This target offers a mixed surface. Two of its helices and the loops around them bring together apolar patches (L29, A47, I70), acids (D32, E81), bases (R72, R101) and small polar residues (S49, S68, N73), all beside a cysteine-rich loop. In proteins of this family, such cysteines typically hold the iron-sulfur cluster. The chemical problem is to cover the greasy spots while giving each charge and each polar group a suitable partner.

The target is a (2Fe-2S)-binding protein from Bacteria, possibly one domain of it: MPTVSVKNAQTAENTTPTERSFEVNEGELMFDGLDRQGCTLPHGCLAGSCGSCRVEILEGVENISPPSAIERNTIEALIAEYNQKYGEDHVKGKTIRLSCRTKVNGNVVIEALKS

The starting binder, a small helical protein of 94 residues, is: DPYFYLDSDELLRALRKASKIFEKQEKKLDSKELRKYAIGILKTFEILIRILDNNPDADEYTKKEYRDEFEFMKERQKERLKKLAPGLKFDYNQ

Everything here, structures and binding outcomes alike, comes from computation; nothing was measured.

Two binder helices make the starting interface. On helix 1, L12 packs against target N73, L15 against S49, and R16 hydrogen-bonds to N73; S19 bonds to S49, K20 pairs with E81, and E23 reaches S52. On helix 3, Y66 and F70 cover I70, E69 pairs with R101, F72 sits on L29 and R101, M73 lies over A47, and R76 pairs with D32. R80 bonds to the backbone of G44. This design is the first parent.

Trial 1 makes three mutations on helix 3: F70 to L, F72 to Y and R76 to E. The binding call for the trio against the target is a predicted loss, and the parent stays. In the parent, F70 packs on target I70, F72 on L29 and R101, and R76 holds a salt bridge to D32 and a hydrogen bond to the backbone of L46. The model finds no dependable bound arrangement for the variant, so its new contacts can't be read. A likely contributor is E76, which would set a negative charge near the negative D32, but the three mutations are not separated.

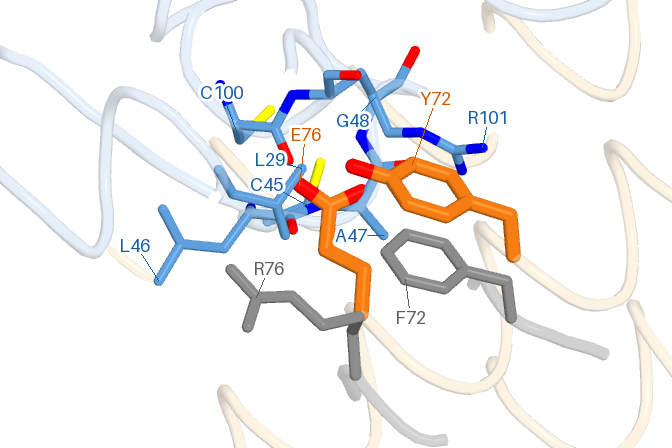
Close-up of F72Y and R76E laid onto the earlier pose, old side chains gray, new ones orange and target residues blue, including L29, L46 and R101. Here and below, any dashes link polar atoms that lie close in one sampled model; the description keeps to bonds found in a majority of the models.

Trial 2 changes two helix 1 residues: E23 to A and E26 to Q. The predicted outcome of this pair for engagement of the target is a plain improvement, and the double mutant becomes the parent. E23 had packed on target G44 and hydrogen-bonded to S52. A23 gives up that bond but lies against G44 and C50. E26 had no steady partner, and Q26 only grazes G44. R16 also loses its packing on S49. Perhaps a small apolar side chain simply suits the tight surface at G44 and C50, though the trial doesn't separate A23 from Q26.

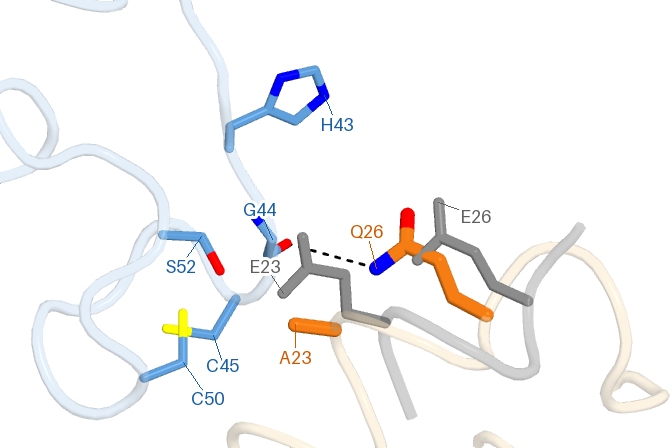
Close-up of E23A and E26Q, with target residues H43, G44, C45, C50 and S52.

Trial 3 pairs R16 to I on helix 1 with L88 to V in a loop. Scoring of the pair against the target places it below the parent, a plain predicted loss, so the parent is kept. R16 hydrogen-bonds to target N73 and packs on T74 and A77; I16 packs on S49 instead. Residue 88 touches nothing steadily before or after. The likelier cause is therefore at position 16, where an apolar side chain can't replace the polar link to N73. Y66 also loses its packing on A69.

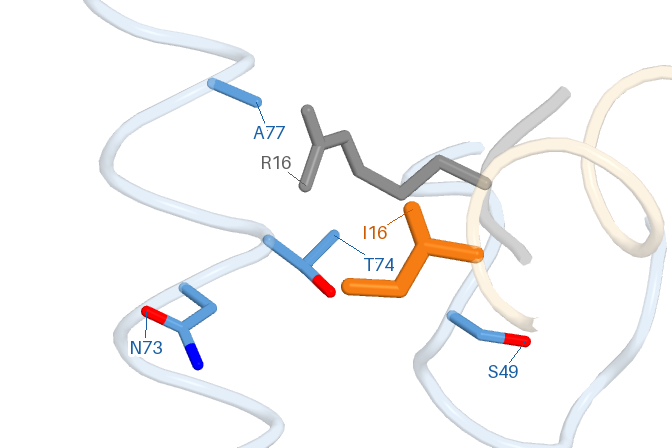
Close-up of R16I, with target residues S49, N73, T74 and A77.

Trial 4 combines S19 to F on helix 1 with R76 to H on helix 3. The binding call for the two together is a large predicted loss, and the parent is unchanged. S19 hydrogen-bonds to target S49 and packs on S49 and C50, while R76 pairs with D32, bonds to the backbone of L46 and packs on L46. No reliable pose emerges for the variant. F19 is bulky and can't form the side-chain hydrogen bond that S19 makes, which may hurt, but H76 changes at the same time and the blame can't be divided.

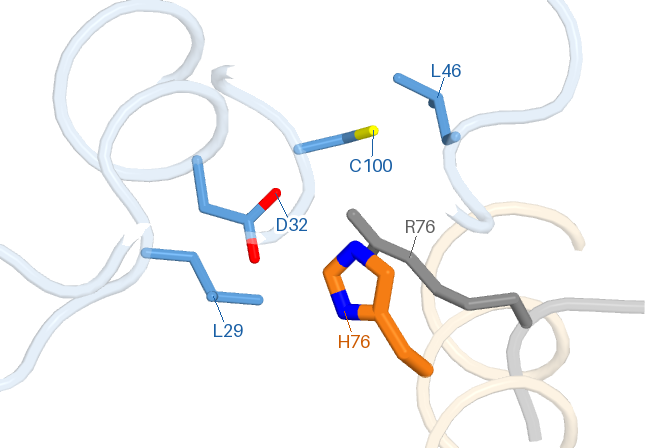
Close-up of R76H, with target residues L29, D32, L46 and C100.

Trial 5 stays on helix 3, with E69 to R and R76 to Q. The outcome of this pair for engagement of the target is predicted to be a large loss; the parent stands. E69 hydrogen-bonds to target S68, packs on I70 and forms a salt bridge with R101. R76 has the partners described in trial 4. Again the model settles on no trustworthy pose. The plainest inference is electrostatic: R69 would bring a positive charge toward the positive R101, while Q76 has no charge to offer D32.

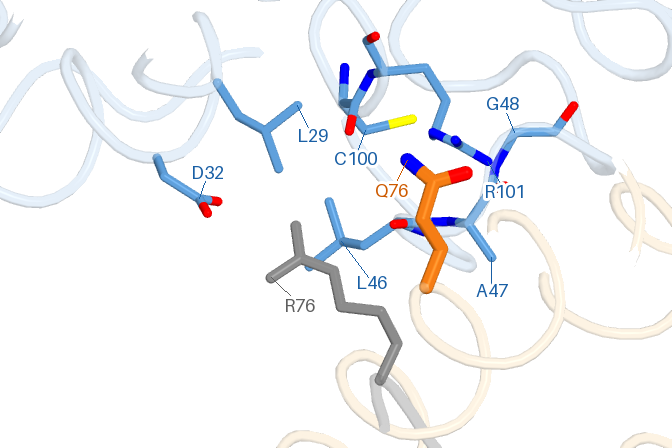
Close-up of R76Q laid onto the earlier pose, with target residues L29, D32, L46, A47, G48, C100 and R101.

Trial 6 makes three mutations: F45 to L on helix 2, and E69 to F and R76 to K on helix 3. Scoring of the trio places it far below the parent by prediction, so nothing is carried forward. F45 packs on target I70 in the parent, and E69 and R76 hold the charged pairs already described. The variant yields no pose firm enough to read. F69 has no negative charge for R101, a reasonable suspect. K76 does keep the positive charge, yet its own effect is hidden by the other two mutations.

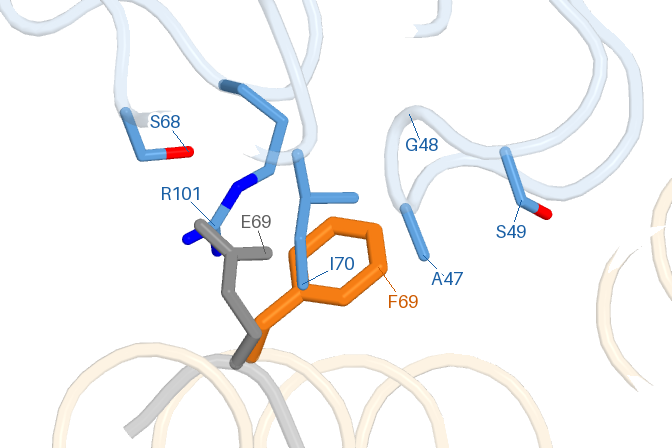
Close-up of E69F, with target residues A47, G48, S49, S68, I70 and R101.

Trial 7 changes L15 to I and F22 to I on helix 1, and F72 to Y on helix 3. The binding call for the three against the target is a plain predicted loss, and the parent remains. Here the contacts can be read. Y72 keeps the packing of F72 on target L29, A47 and R101, and adds hydrogen bonds to the backbone of L46 and C100. L15 had packed on S49, whereas I15 hardly meets it. F22 has no steady target contact in either form. The weaker packing at position 15 may matter; the added bonds at 72 evidently don't rescue the combination.

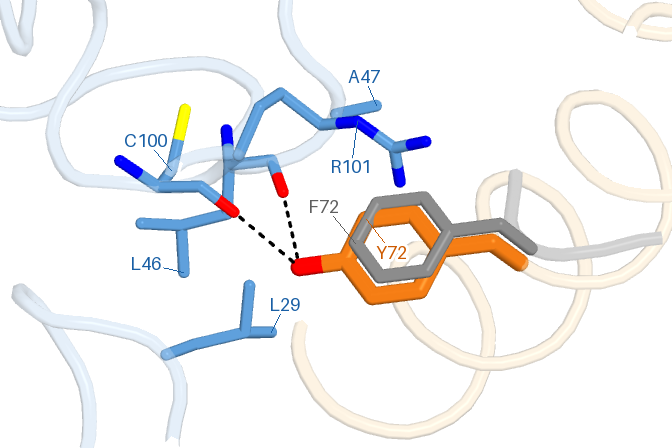
Close-up of F72Y, with target residues L29, L46, A47, C100 and R101.

Trial 8 joins R16 to L on helix 1 with F72 to V on helix 3. The outcome of the pair for target engagement is a large predicted loss, leaving the parent in place. R16 gives the hydrogen bond to target N73 and packing on T74 and A77; F72 covers L29, A47 and R101. No stable picture of the variant's contacts emerges. L16 can't make the polar link, and V72 is smaller and has no aromatic ring, so either change could contribute.

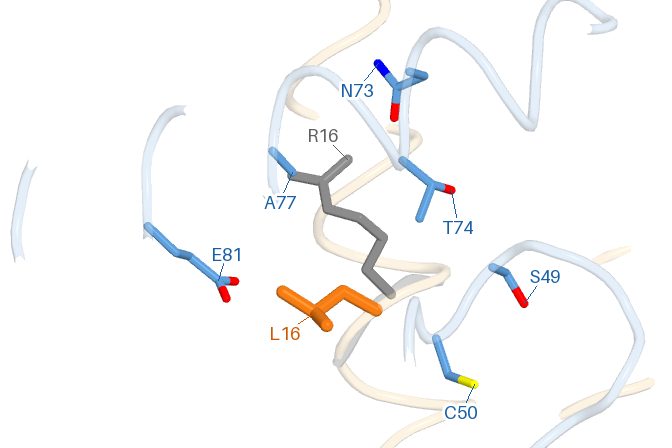
Close-up of R16L laid onto the earlier pose, with target residues S49, C50, N73, T74, A77 and E81.

Trial 9 pairs F45 to G on helix 2 with E69 to M on helix 3. Scoring of the pair against the target puts it below the parent, a plain predicted loss, and the parent stays. M69 still packs on target I70 but loses the hydrogen bond to S68 and the salt bridge to R101. G45 drops its packing on I70, and Y66 loses A69. Elsewhere, Q77 gains a bond to the backbone of C45 and K83 a salt bridge with D35. Those gains don't offset the losses, among which the missing charge opposite R101 seems important.

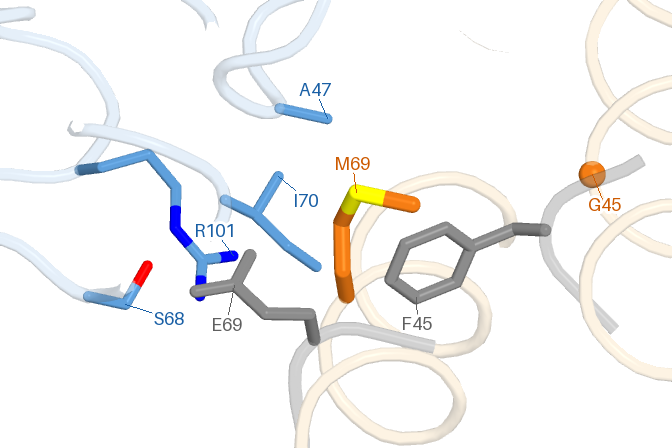
Close-up of F45G and E69M, with target residues A47, S68, I70 and R101.

Trial 10 makes E69 to D and M73 to A on helix 3, plus K89 to E in a loop. The binding call for this trio is a plain predicted gain, and all three mutations enter the parent. D69 keeps the salt bridge to target R101, the hydrogen bond to S68 and the packing on I70, and adds bonds to the backbone of A69 and I70. A73 still packs on A47, with a smaller side chain. Residue 89 has no steady contact in either form. The shorter acid may fit better, but its effect is not isolated from that of A73.

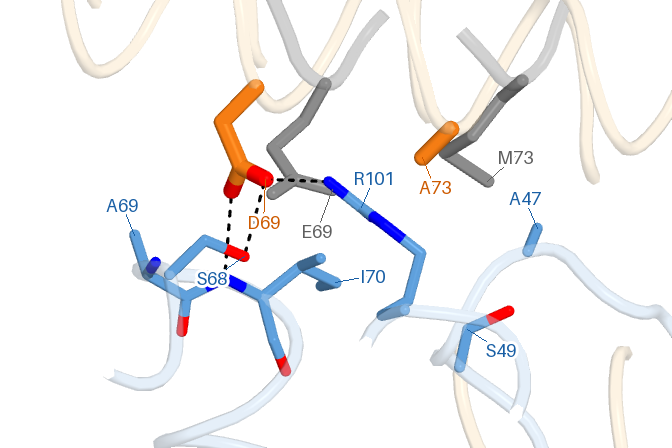
Close-up of E69D and M73A, with target residues A47, S49, S68, A69, I70 and R101.

Trial 11 tests D69 to N together with A73 to M, both on helix 3. The outcome of the pair for engagement of the target is a large predicted loss; the parent holds. N69 packs on target I70 and hydrogen-bonds to R101, but the salt bridge is gone, as are the bonds to S68 and to the backbone of A69 and I70. M73 packs on A47, just as A73 does. N is close to D in size but uncharged, so the lost charge is a sensible inference, with M73 as a possible second cause.

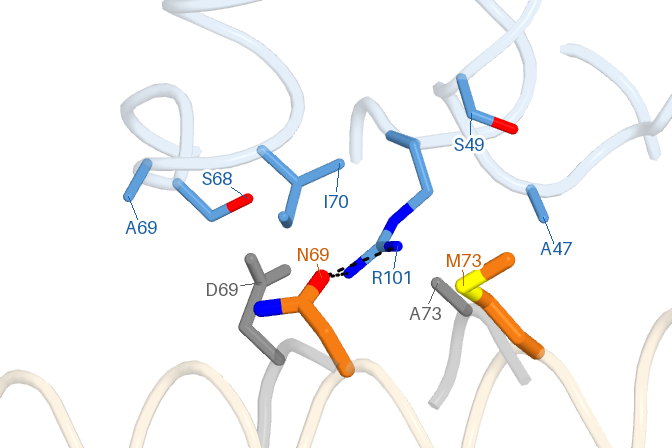
Close-up of D69N and A73M, with target residues A47, S49, S68, A69, I70 and R101.

Trial 12 returns to helix 1 with L12 to A and R16 to L. Scoring of the double mutant places it far below the parent by prediction, and neither mutation is kept. A12 still packs on target N73, as L12 does, but with less apolar surface. L16 moves to C50 and L78, giving up the hydrogen bond to N73 and the packing on A77. The loss of that polar link is a plausible reason, though the trimmed L12 may add to it.

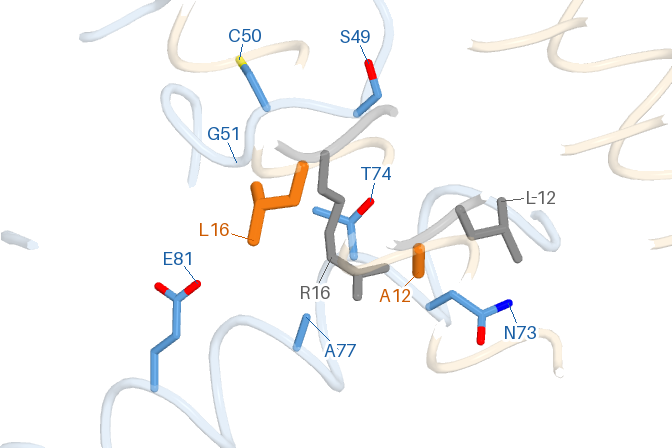
Close-up of L12A and R16L, with target residues S49, C50, G51, N73, T74, A77 and E81.

Trial 13 changes A73 to L and R80 to K on helix 3. The binding call for the pair against the target is a large predicted loss, so the parent is retained. The contacts hardly explain it: L73 packs on target A47 as A73 does, and K80 keeps both the hydrogen bond to the backbone of G44 and the packing on L46. The larger side chain at 73 may crowd the surface, but that is only a guess.

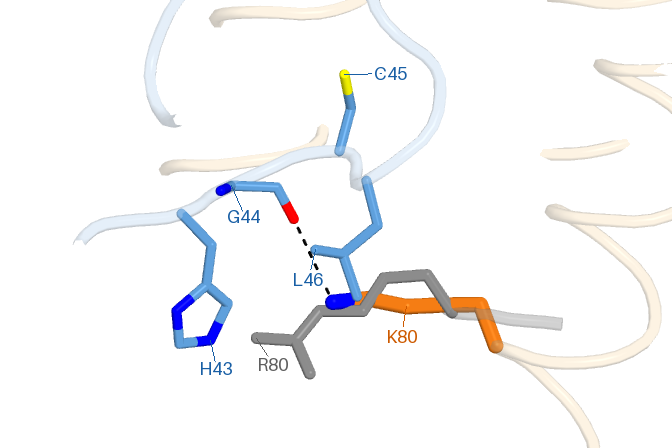
Close-up of R80K, with target residues H43, G44, C45 and L46.

Trial 14 combines R16 to T on helix 1 with D69 to H on helix 3. The outcome of the two for target engagement is a large predicted loss, and the parent is unchanged. T16 bonds to the backbone of target S49 rather than to N73. H69 packs on G48, I70 and R101 and hydrogen-bonds to S49 and R101, but has no salt bridge. S19 loses its bond to S49, Y66 its packing on A69, and R76 its packing on A47. New hydrogen bonds apparently don't replace an acid facing R101, though T16 may share the blame.

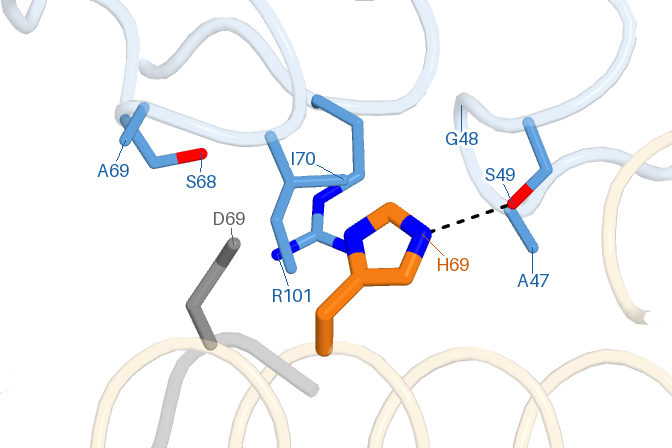
Close-up of D69H, with target residues A47, G48, S49, S68, A69, I70 and R101.

Trial 15 makes L6 to M in a loop and F45 to H on helix 2. Scoring of the pair against the target places it far above the parent, a large predicted gain, and both mutations are carried forward. Neither M6 nor H45 has a steady target contact; F45 had only brushed S49. Meanwhile R76 gains a hydrogen bond to the backbone of C100, and R80 loses its bond to the backbone of G44 and its packing on L46. These shifts don't account for so large a gain, and the trial can't say which mutation matters.

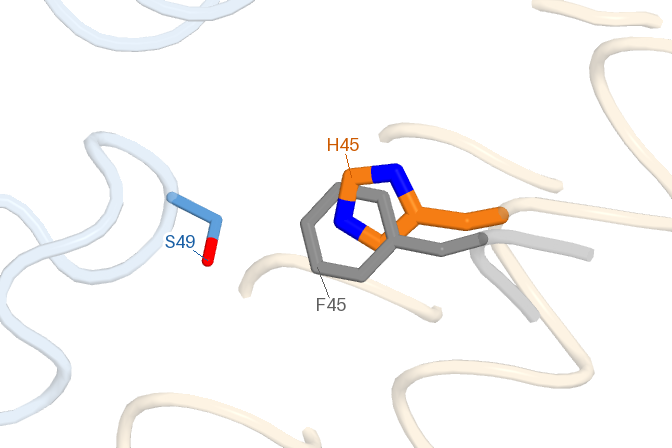
Close-up of F45H, with target residue S49.

Trial 16 changes E65 to N and F72 to Y on helix 3. The binding call for the pair is a large predicted loss, and the parent stays. E65 packs on target A69 and forms a salt bridge with R72; N65 packs on S68 and bonds to the backbone of A69, without the salt bridge. Y72 keeps L29 and R101, loses A47 and bonds to the backbone of C100, while R76 loses its own bond there. Losing the charged pair with R72 is a fair suspect, but Y72 is not cleared.

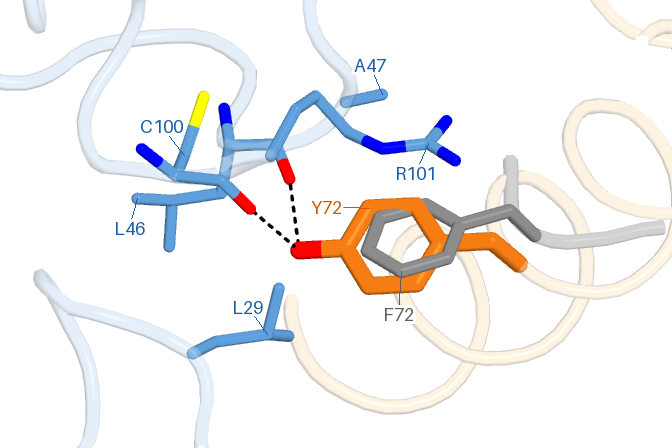
Close-up of F72Y, with target residues L29, L46, A47, C100 and R101.

The overall best is thus the parent set in trial 15, carrying L6M, E23A, E26Q, F45H, E69D, M73A and K89E, and predicted to bind far better than the start: DPYFYMDSDELLRALRKASKIFAKQQKKLDSKELRKYAIGILKTHEILIRILDNNPDADEYTKKEYRDDFEFAKERQKERLKKLAPGLEFDYNQ

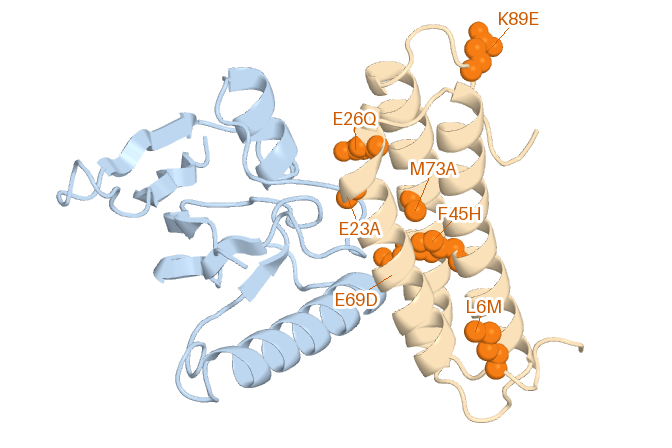
The whole final complex, target pale blue and binder pale orange, with the side chains that differ from the start as orange spheres.

What the predictions favor is a two-helix grip with charges matched to the target. Position 69 wants an acid facing R101: E serves, D appears in the better design, and R, F, M, N and H all sit in losing combinations. Position 76 holds R, linked to D32 and the backbone of L46; E, H, Q and K all lose, though never alone, so even K is best treated with caution. Position 65 probably wants its acid for R72. At 72, keep F: Y loses in three combinations despite new hydrogen bonds, and V loses in one.

On helix 1, position 16 favors R, whose bond to N73 is lost with I, L and T alike. L12 and L15 supply apolar packing, and S19 a small polar contact; their replacements fare badly, but only in company. K20, paired with E81, is untested. A small A suits position 23 beside G44, and A at 73 looks better than M or L, again without an isolated test. Avoid like charges near D32 or R101, and avoid trading a salt bridge for apolar bulk or a neutral hydrogen bond. Position 45 is a reminder of the limits: H appears in the largest gain, yet its contacts don't say why.